# Changes to a nanobody directed at a Cyanovirin-N domain-containing protein

Target, a Cyanovirin-N domain-containing protein from Hypocreomycetidae: MRFVITLLPFILPVLASDHKACDCQINDGNGWKYDWQLTFNVCADNYEKTAEYDNGAGRCIANPHVRLDGNRFYGNCKNLAQKGWYPVVNGAVDTTQPKIYAKQGGSGCYN

Starting nanobody (numbered sequentially, not by an antibody scheme): QVQLVESGGGLVQPGRSLRLSCAASGYTLEYRVNAWYRQAPGKQRELVASIGRDDSTDYADSVKGRFTISRDNGKNTVYLQMNSLKPEDTAVYYCNVNGNSYWGQGTQVTVSS

Backbone model:
């Protein structure tokens, strides 16, 4: 029995938790809503080599052939919402500004 | 096309229970925060319960200990178990996927002696 060399093609299994794009949501006590600046902060802080924030979609979009782990993205949104994130000024996180906080953070992911 | 369909409402006496269901199509509920809201006549819509991707839950103070949110990812359905119902729980109940402008028609819950 002959084992074929597995180098061709590199098709990784798609996990149910893996996604093309994700964004962050916040709850300030009155309901859940999308927050573009939290999404930008999470994307910039955690995915600088694997994803980019897309201004048109308002989402963190994985680079070609890369997928986002939805459980990790959710945790990143949740944790940063409570720890505080920074405003985005001129297309970059501006740490000279006061932090923004929310009671809860969460996420949505899309394929 | 996204659809959220609430069901399970009705007229019940105080102290009784109801279970609401929200079936989704066009969205995978697991990928997003799921929530139940309610709106009583003459009042603003309020958040009742939410469940995150990690199954963490949060409740309005007025329903803690009586209501339980849950999700069945295999059925793409979120539930609200409502125990020890009170007249002040009377409202139209809506499910919503966070950050989404889509709302169903809701399901009426009426608690009356």
């Amino acid at each position: 029995m002959r084992f074929v060399i597995t180098l061709l093609p590199f098709i990784l299994p798609v996990l149910a938790s893996d996604h093309k794009a994700c964004d962050c949501q916040i709850n300030d006590g009155n309901g859940w809503k999308y927050d573009w600046q939290l999404t930008f902060n999470v994307c910039a802080d955690n995915y600088e080599k694997t994803a980019e924030y897309d201004n048109g979609a308002g989402r963190c979009i994985a680079n070609p052939h890369v997928r986002l782990d939805g459980n990790r993205f959710y945790g990143n949104c949740k944790n940063l919402a409570q720890k505080g994130w920074y405003p985005v000024v001129n297309g970059a996180v501006d740490t000279t500004q006061p932090k923004i906080y929310a009671k809860q953070g969460g996420s949505g992911c899309y394929n | 096309q996204v659809q959220l369909v609430e069901s399970g409402g009705g007229l019940v006496q105080p102290g009784r229970s109801l279970r609401l269901s929200c079936a989704a199509s066009g969205y995978t509920l697991e990928y997003r925060v799921n929530a139940w809201y309610r709106q009583a006549p003459g009042k603003q819509r309020e958040l009742v319960a939410s469940i995150g991707r990690d199954d963490s839950t949060d409740y309005a103070d007025s329903v803690k200990g009586r209501f339980t949110i849950s999700r069945d990812n295999g059925k793409n359905t979120v539930y609200l178990q409502m125990n020890s119902l009170k007249p002040e729980d009377t409202a139209v109940y809506y499910c919503n996927v966070n950050g989404n402008s889509y709302w169903g028609q809701g399901t009426q819950v009426t608690v009356s002696s």

All structures and binding effects described here were computed, and however reasonable they appear, none was measured.

Design 1. Three changes in CDR2 of the starting binder, Arg53→Asn, Asp54→Glu and Ser56→Asn, together gave stronger predicted binding. The pose shifted. Arg53 had hydrogen-bonded to target His19 and Asn71, whereas Asn53 bonded to the Gly70 backbone and to Ser107. Position 54 gave up a salt bridge with target Lys78 and a hydrogen bond to Tyr74, and bonded to His19 instead. Ser56 had only grazed the target, but the longer Asn56 bonded to Asn71 and lay against Tyr74. Binder Tyr31 also moved its backbone bond from target Cys109 to Tyr110, and binder Arg32 gained a salt bridge with Asp23. The gain could not be assigned to any one change, and all three were kept in the template, the best design up to that point.

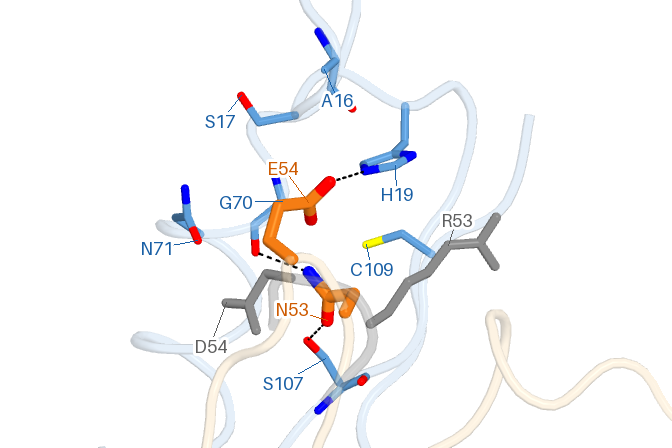
Arg53→Asn and Asp54→Glu near target His19, Gly70, Asn71 and Ser107, with the old binder laid onto the new pose (old side chains gray, new ones orange, target residues blue). In every panel, a dashed line is a polar contact in that particular model; some don't hold up in repeat predictions, and the text doesn't count them.

Design 2. Asn53→Ile in CDR2 was predicted to be strongly deleterious, and no reliable pose was found. Asn53 had hydrogen-bonded to target Gly70 and Ser107 and rested against Gly108 and Cys109. Isoleucine, unlike the asparagine and arginine seen here before, has no side-chain hydrogen-bonding group, which probably suited this polar site poorly. The template kept Asn53.

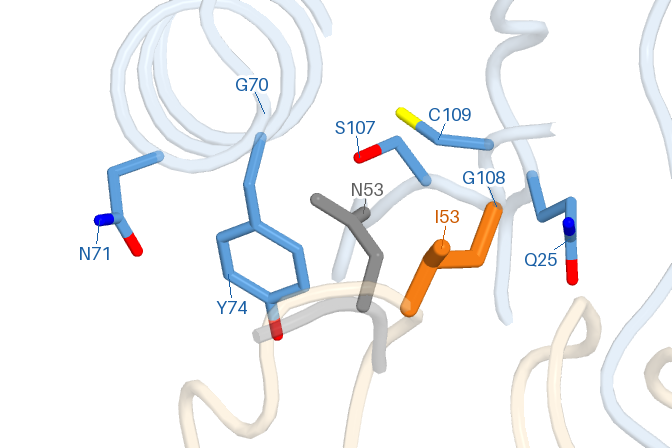
Asn53→Ile near target Gly70, Ser107 and Cys109, with the variant laid onto the template's pose.

Design 3. With Gly52→Phe in CDR2, the binder was more likely to bind, by the model. Glycine had made only marginal contact with target Tyr74 and Ser107. The new ring packed against Tyr74 on the target's helix, and this aromatic pairing plausibly supplied the gain. The pose also shifted again: binder Tyr31 left target Tyr110, contacted His19 and Gly70, and recovered its backbone bond with Cys109, while binder Arg32 lost its salt bridge with Asp23. This design became the template.

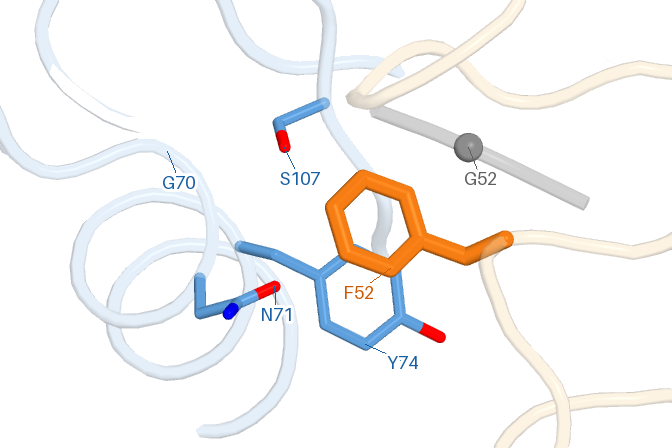
Gly52→Phe with target Gly70, Asn71, Tyr74 and Ser107.

Design 4. Tyr31→His in CDR1 made predicted binding much weaker. Tyr31 had packed among target Ala16, Ser17, His19, Gly70 and Asn71. Histidine preserved the backbone bond with Cys109 and added hydrogen bonds to His19 and Asn71, but no longer packed against Ala16 or Asn71. Binder Asn98 also lost its hold on target Gln25. The new bonds apparently did not make up for the fit of the larger ring, and Tyr31 was retained.

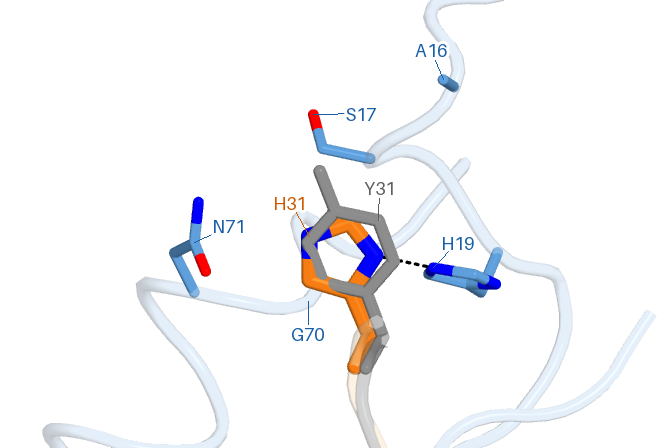
Tyr31→His with target Ala16, Ser17, His19, Gly70 and Asn71.

Design 5. The CDR1 change Val33→Pro left the binder far less likely to bind, by the model, with no dependable pose. Val33 had packed against target Trp32 and Gly106 and shared a backbone hydrogen bond with Ser107. Proline lacks the backbone NH and restricts the shape of the chain, either of which could have disrupted pairing with that target strand. The change was dropped.

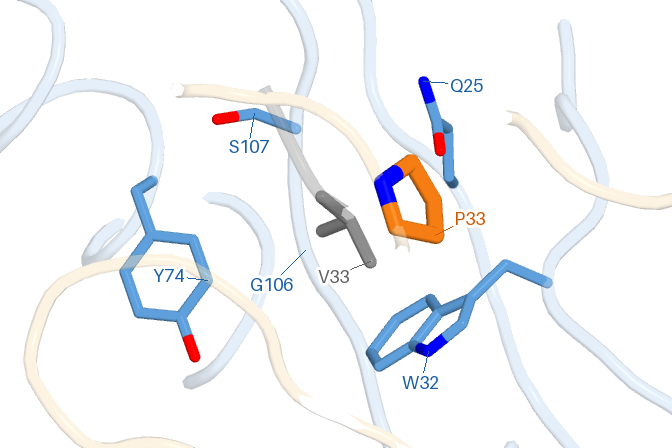
Val33→Pro with target Trp32, Gly106 and Ser107.

Design 6. For Phe52→Met in CDR2, predicted binding was much weaker, and the complex could not be placed with confidence. Methionine is hydrophobic but flexible, and offers no flat ring to lay against target Tyr74. Since glycine had supported a pose here, lost packing was probably not the whole explanation, and the new side chain may itself have fitted badly. Phe52 stayed.

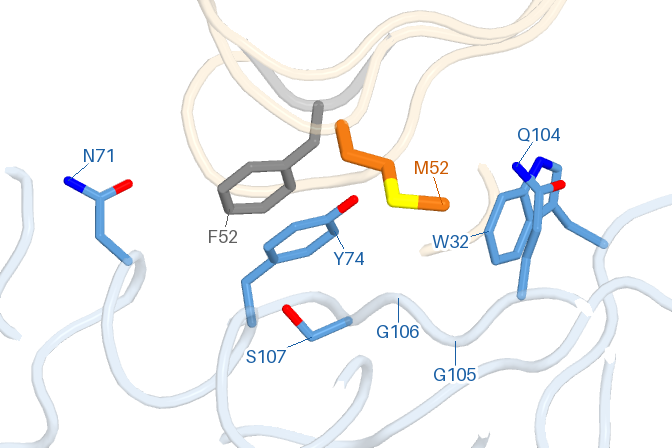
Phe52→Met near target Tyr74 and Ser107, with the variant laid onto the template's pose.

Design 7. Phe52→Leu and Asn56→Ser in CDR2, combined with Asn100→Gln in CDR3, were predicted to be highly deleterious. No credible pose emerged. In the template, Phe52 and Asn56 both packed against target Tyr74, and Asn56 now hydrogen-bonded to Lys78, while Asn100 had no consistent contact. Two contacts with the same helix were thus altered at once, although this design could not separate their effects. None of the changes was kept.

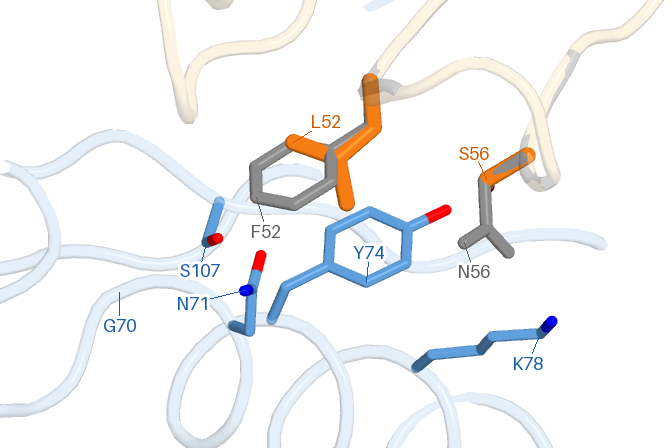
Phe52→Leu and Asn56→Ser near target Tyr74 and Lys78, with the variant laid onto the template's pose.

Design 8. Predicted binding fell sharply with Val33→Gln in CDR1, and the pose became uncertain. Glutamine, unlike proline, retains the backbone NH, so the two results together suggested that the valine side chain also mattered. A compact, nonpolar residue that favors strand geometry probably fitted against target Trp32 and Gly106 better than a long polar one. The template was unchanged.

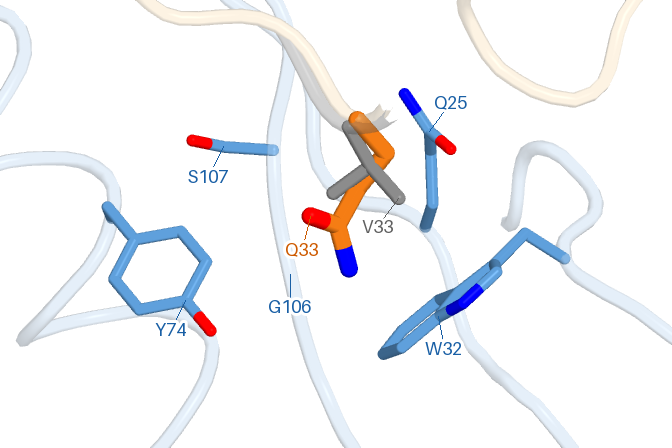
Val33→Gln with target Trp32, Gly106 and Ser107.

Design 9. Ser50→Tyr in CDR2 was predicted to be markedly deleterious. Serine had both touched and hydrogen-bonded to target Trp32. Tyrosine still packed there but bonded to Gln104 instead. Around it, binder Leu47, Val33 and Arg32 lost contact with target Trp32, Gly106 and Tyr110, respectively, although CDR3 gained contacts with Gln25 and Tyr110. The bulky ring seemed to disturb a close fit around the tryptophan, and Ser50 was retained.

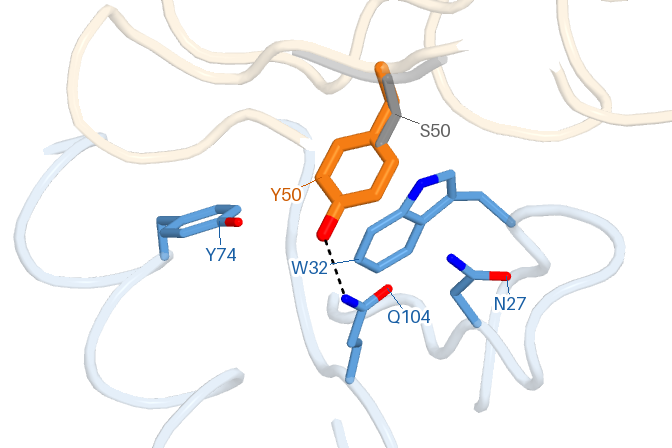
Ser50→Tyr with target Trp32 and Gln104.

Design 10. A binder carrying Tyr31→Lys in CDR1 was much less likely to bind, by the model, and had no trustworthy pose. The change put a flexible, charged chain where a broad ring had spanned target Ala16, Ser17, His19, Gly70 and Asn71. As with histidine, the result was consistent with a site that preferred the size and shape of tyrosine. It was not carried forward.

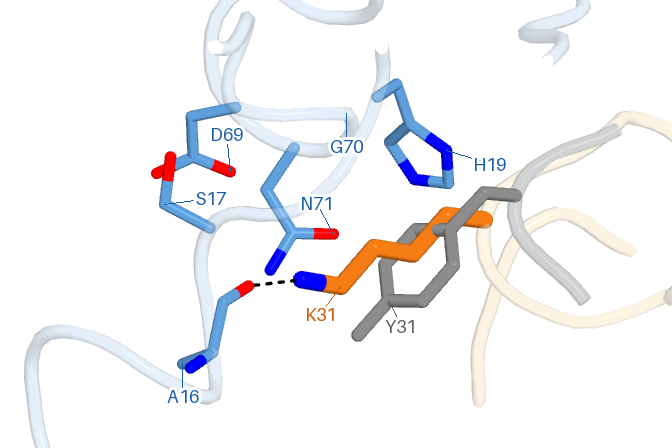
Tyr31→Lys with target Ala16, Ser17, His19, Gly70 and Asn71.

Design 11. Phe52→Leu, this time alone, greatly weakened predicted binding and left no well-defined pose. This change was therefore enough to produce a loss like that of design 7. Neither branched leucine nor unbranched methionine had substituted for phenylalanine against target Tyr74, suggesting that the site rewarded a flat aromatic ring rather than hydrophobic bulk in general. The template kept Phe52.

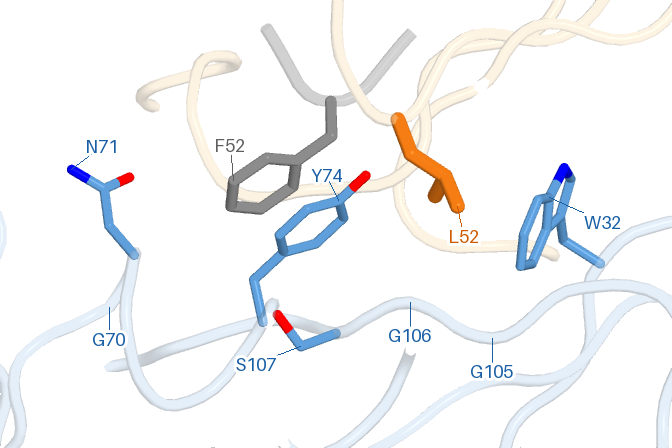
Phe52→Leu with target Asn71, Tyr74 and Ser107.

Design 12. Val33→Pro in CDR1, Asp55→Gly in CDR2 and Asn98→Asp in CDR3 together made predicted binding far weaker. The model settled on no pose. Asp55 had lacked a stable contact, whereas Asn98 had hydrogen-bonded to target Gln25 and Tyr110; aspartate adds a charge and cannot donate such bonds from its side chain. Because Val33→Pro had been highly unfavorable alone, the other two changes could not be judged. All three were discarded.

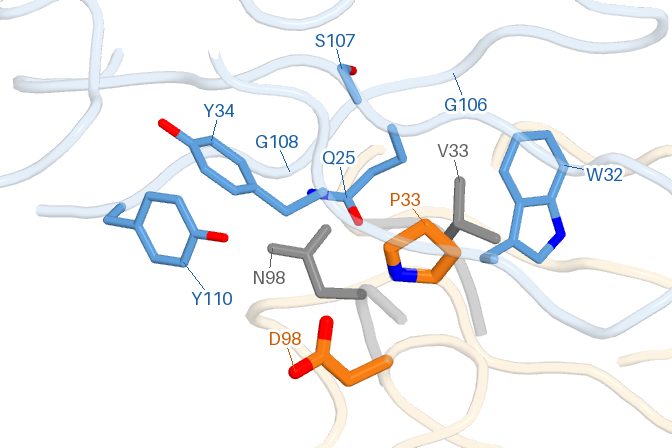
Val33→Pro and Asn98→Asp with target Gln25, Trp32, Ser107 and Tyr110.

Design 13. Returning to the starting residue with Asn56→Ser in CDR2 was predicted to be deleterious. Serine still touched target Tyr74, but the hydrogen bond to Lys78 was gone. The longer amide of asparagine probably provided the reach needed to accept a bond from the lysine, and it remained in the template.

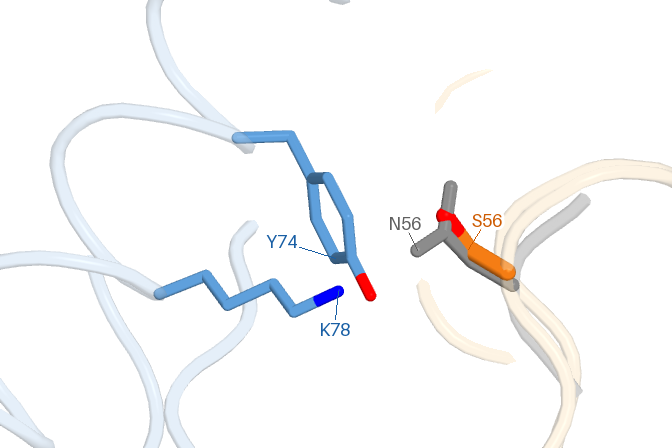
Asn56→Ser with target Tyr74 and Lys78.

Design 14. After Ala35→Ile in CDR1, the binder was far less likely to bind, by the model, and could not be positioned reliably. Alanine had only brushed target Trp32. The apparent opportunity for more packing may have been too narrow for a branched side chain, though no contacts were available to confirm crowding. Ala35 was kept.

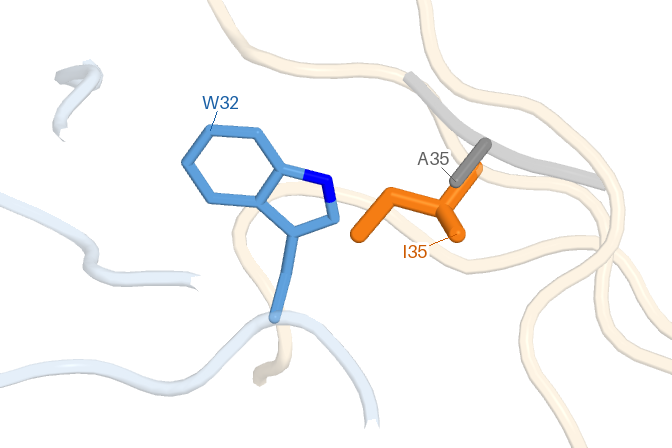
Ala35→Ile with target Trp32.

Design 15. The combination of Tyr31→His and Val33→Pro in CDR1 with Asn98→Asp in CDR3 was predicted to be severely deleterious, yielding no convincing pose. It altered both binder residues that paired backbone to backbone with target Cys109 and Ser107, as well as the amide that bonded to Gln25 and Tyr110. Each CDR1 change had caused a large predicted loss alone, so the effect of Asp98 remained unknown. The template stood.

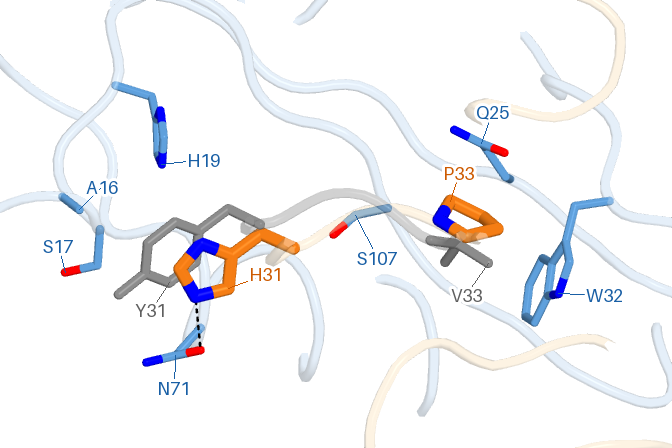
Tyr31→His and Val33→Pro with target His19, Trp32, Asn71 and Ser107.

Design 16. Predicted binding was much weaker with Val33→Phe in CDR1, Ser50→Gly in CDR2 and Asn98→Gly in CDR3, and no pose was secure. The glycines removed the side chains that had hydrogen-bonded to target Trp32, Gln25 and Tyr110. Phenylalanine also placed a large ring where valine had fitted against Trp32 and Gly106. Any of these could have contributed, and none was adopted.

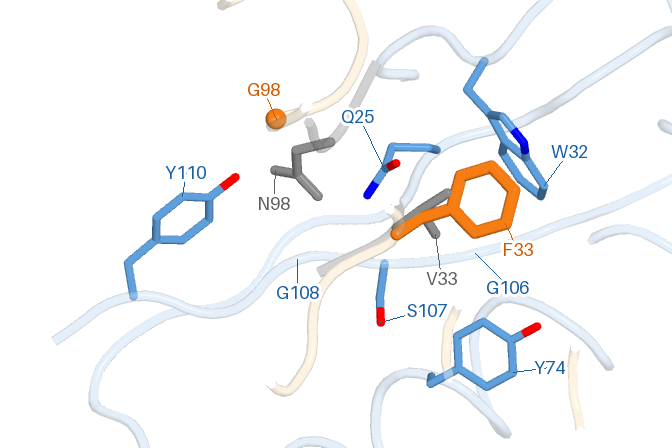
Val33→Phe and Asn98→Gly near target Gln25, Trp32, Gly106 and Tyr110, with the variant laid onto the template's pose.

Design 17. Tyr27→Phe and Tyr31→Thr in CDR1, together with Gly99→Phe in CDR3, substantially weakened predicted binding. Position 27 lost a faint contact with target Tyr110. Thr31 bonded to His19 and touched Ser17 and Gly70, but lacked the tyrosine's packing against Ala16 and Asn71 and its backbone bond with Cys109. Phe99 made broad contact with target Gln25, Trp32, Lys33 and Tyr34, which glycine had at most skimmed, while binder Arg32 lost its packing against Gly108 and Tyr110. The result agreed with the other replacements of Tyr31 but did not isolate that change. The set was rejected.

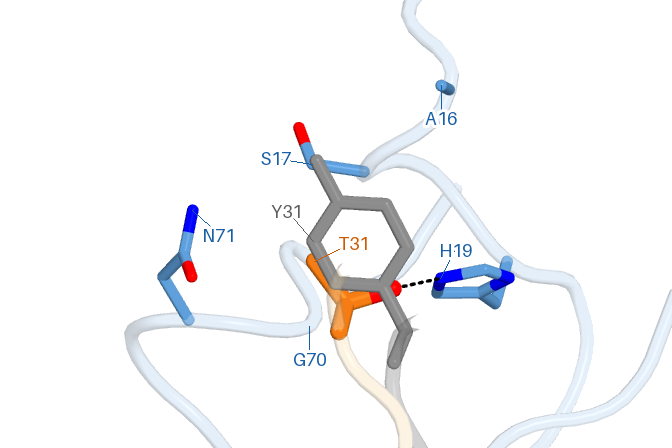
Tyr31→Thr with target Ala16, Ser17, His19, Gly70 and Asn71.

Design 18. Glu30→Gln in CDR1 was predicted to be strongly deleterious. The change removed a negative charge, but neither residue made a lasting contact with the target. Elsewhere, binder Asn98 lost its hydrogen bond to target Gln25, and binder Asp58 gained packing against Gln104. These small differences did not explain the size of the effect. Glu30 was retained.

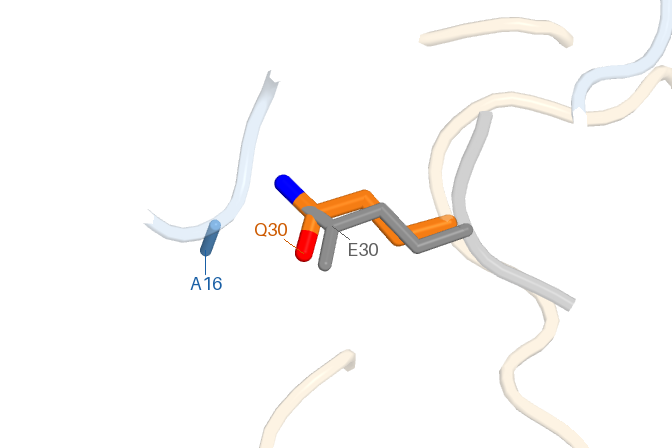
Glu30→Gln with target Ala16.

The best design overall was design 3, which carried Gly52→Phe, Arg53→Asn, Asp54→Glu and Ser56→Asn. Its predicted binding was much stronger than that of the starting nanobody, and its interface was modelled with moderate confidence.

Final nanobody: QVQLVESGGGLVQPGRSLRLSCAASGYTLEYRVNAWYRQAPGKQRELVASIFNEDNTDYADSVKGRFTISRDNGKNTVYLQMNSLKPEDTAVYYCNVNGNSYWGQGTQVTVSS

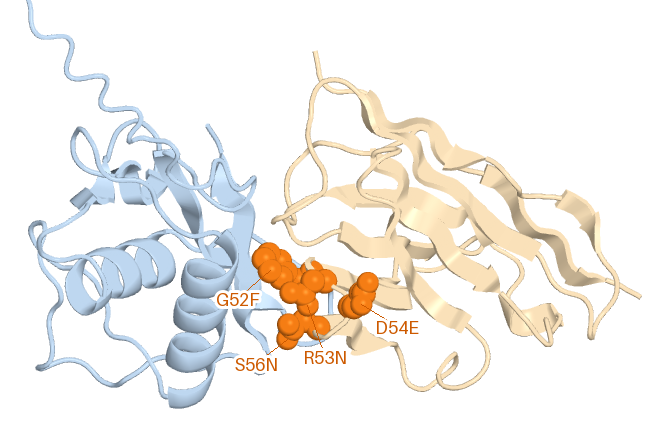
The whole final complex, with the target pale blue, the binder pale orange and the side chains that differ from the start as orange spheres.

The predictions favored a binder whose CDR1 lay along the target strand from Gly106 to Tyr110. Binder Tyr31 and Val33 paired with its backbone, and Arg32 packed against it and bonded to Cys109. Position 31 was best served by a large aromatic ring reaching the target's His19 loop and the helix at Gly70 and Asn71, and position 33 by compact, nonpolar valine. Around target Trp32, the model preferred small residues at binder positions 35 and 50, with a hydrogen-bonding hydroxyl at 50. Framework residues Tyr37 and Leu47, binder Asp58 at target Gln104, and binder Asn98 at Gln25 and Tyr110 also contributed contacts, though none was changed alone.

On the target helix, the predictions favored an aromatic ring at binder position 52 against Tyr74 and an amide at 56 long enough to reach Lys78. Asn53 was preferred to isoleucine, although neither it nor Glu54 was among the main contacts of the final pose. The model disfavored smaller or charged replacements for Tyr31, proline or glutamine at 33, added bulk at 35 or 50, leucine or methionine at 52 and, for reasons that remained unclear, glutamine in place of Glu30.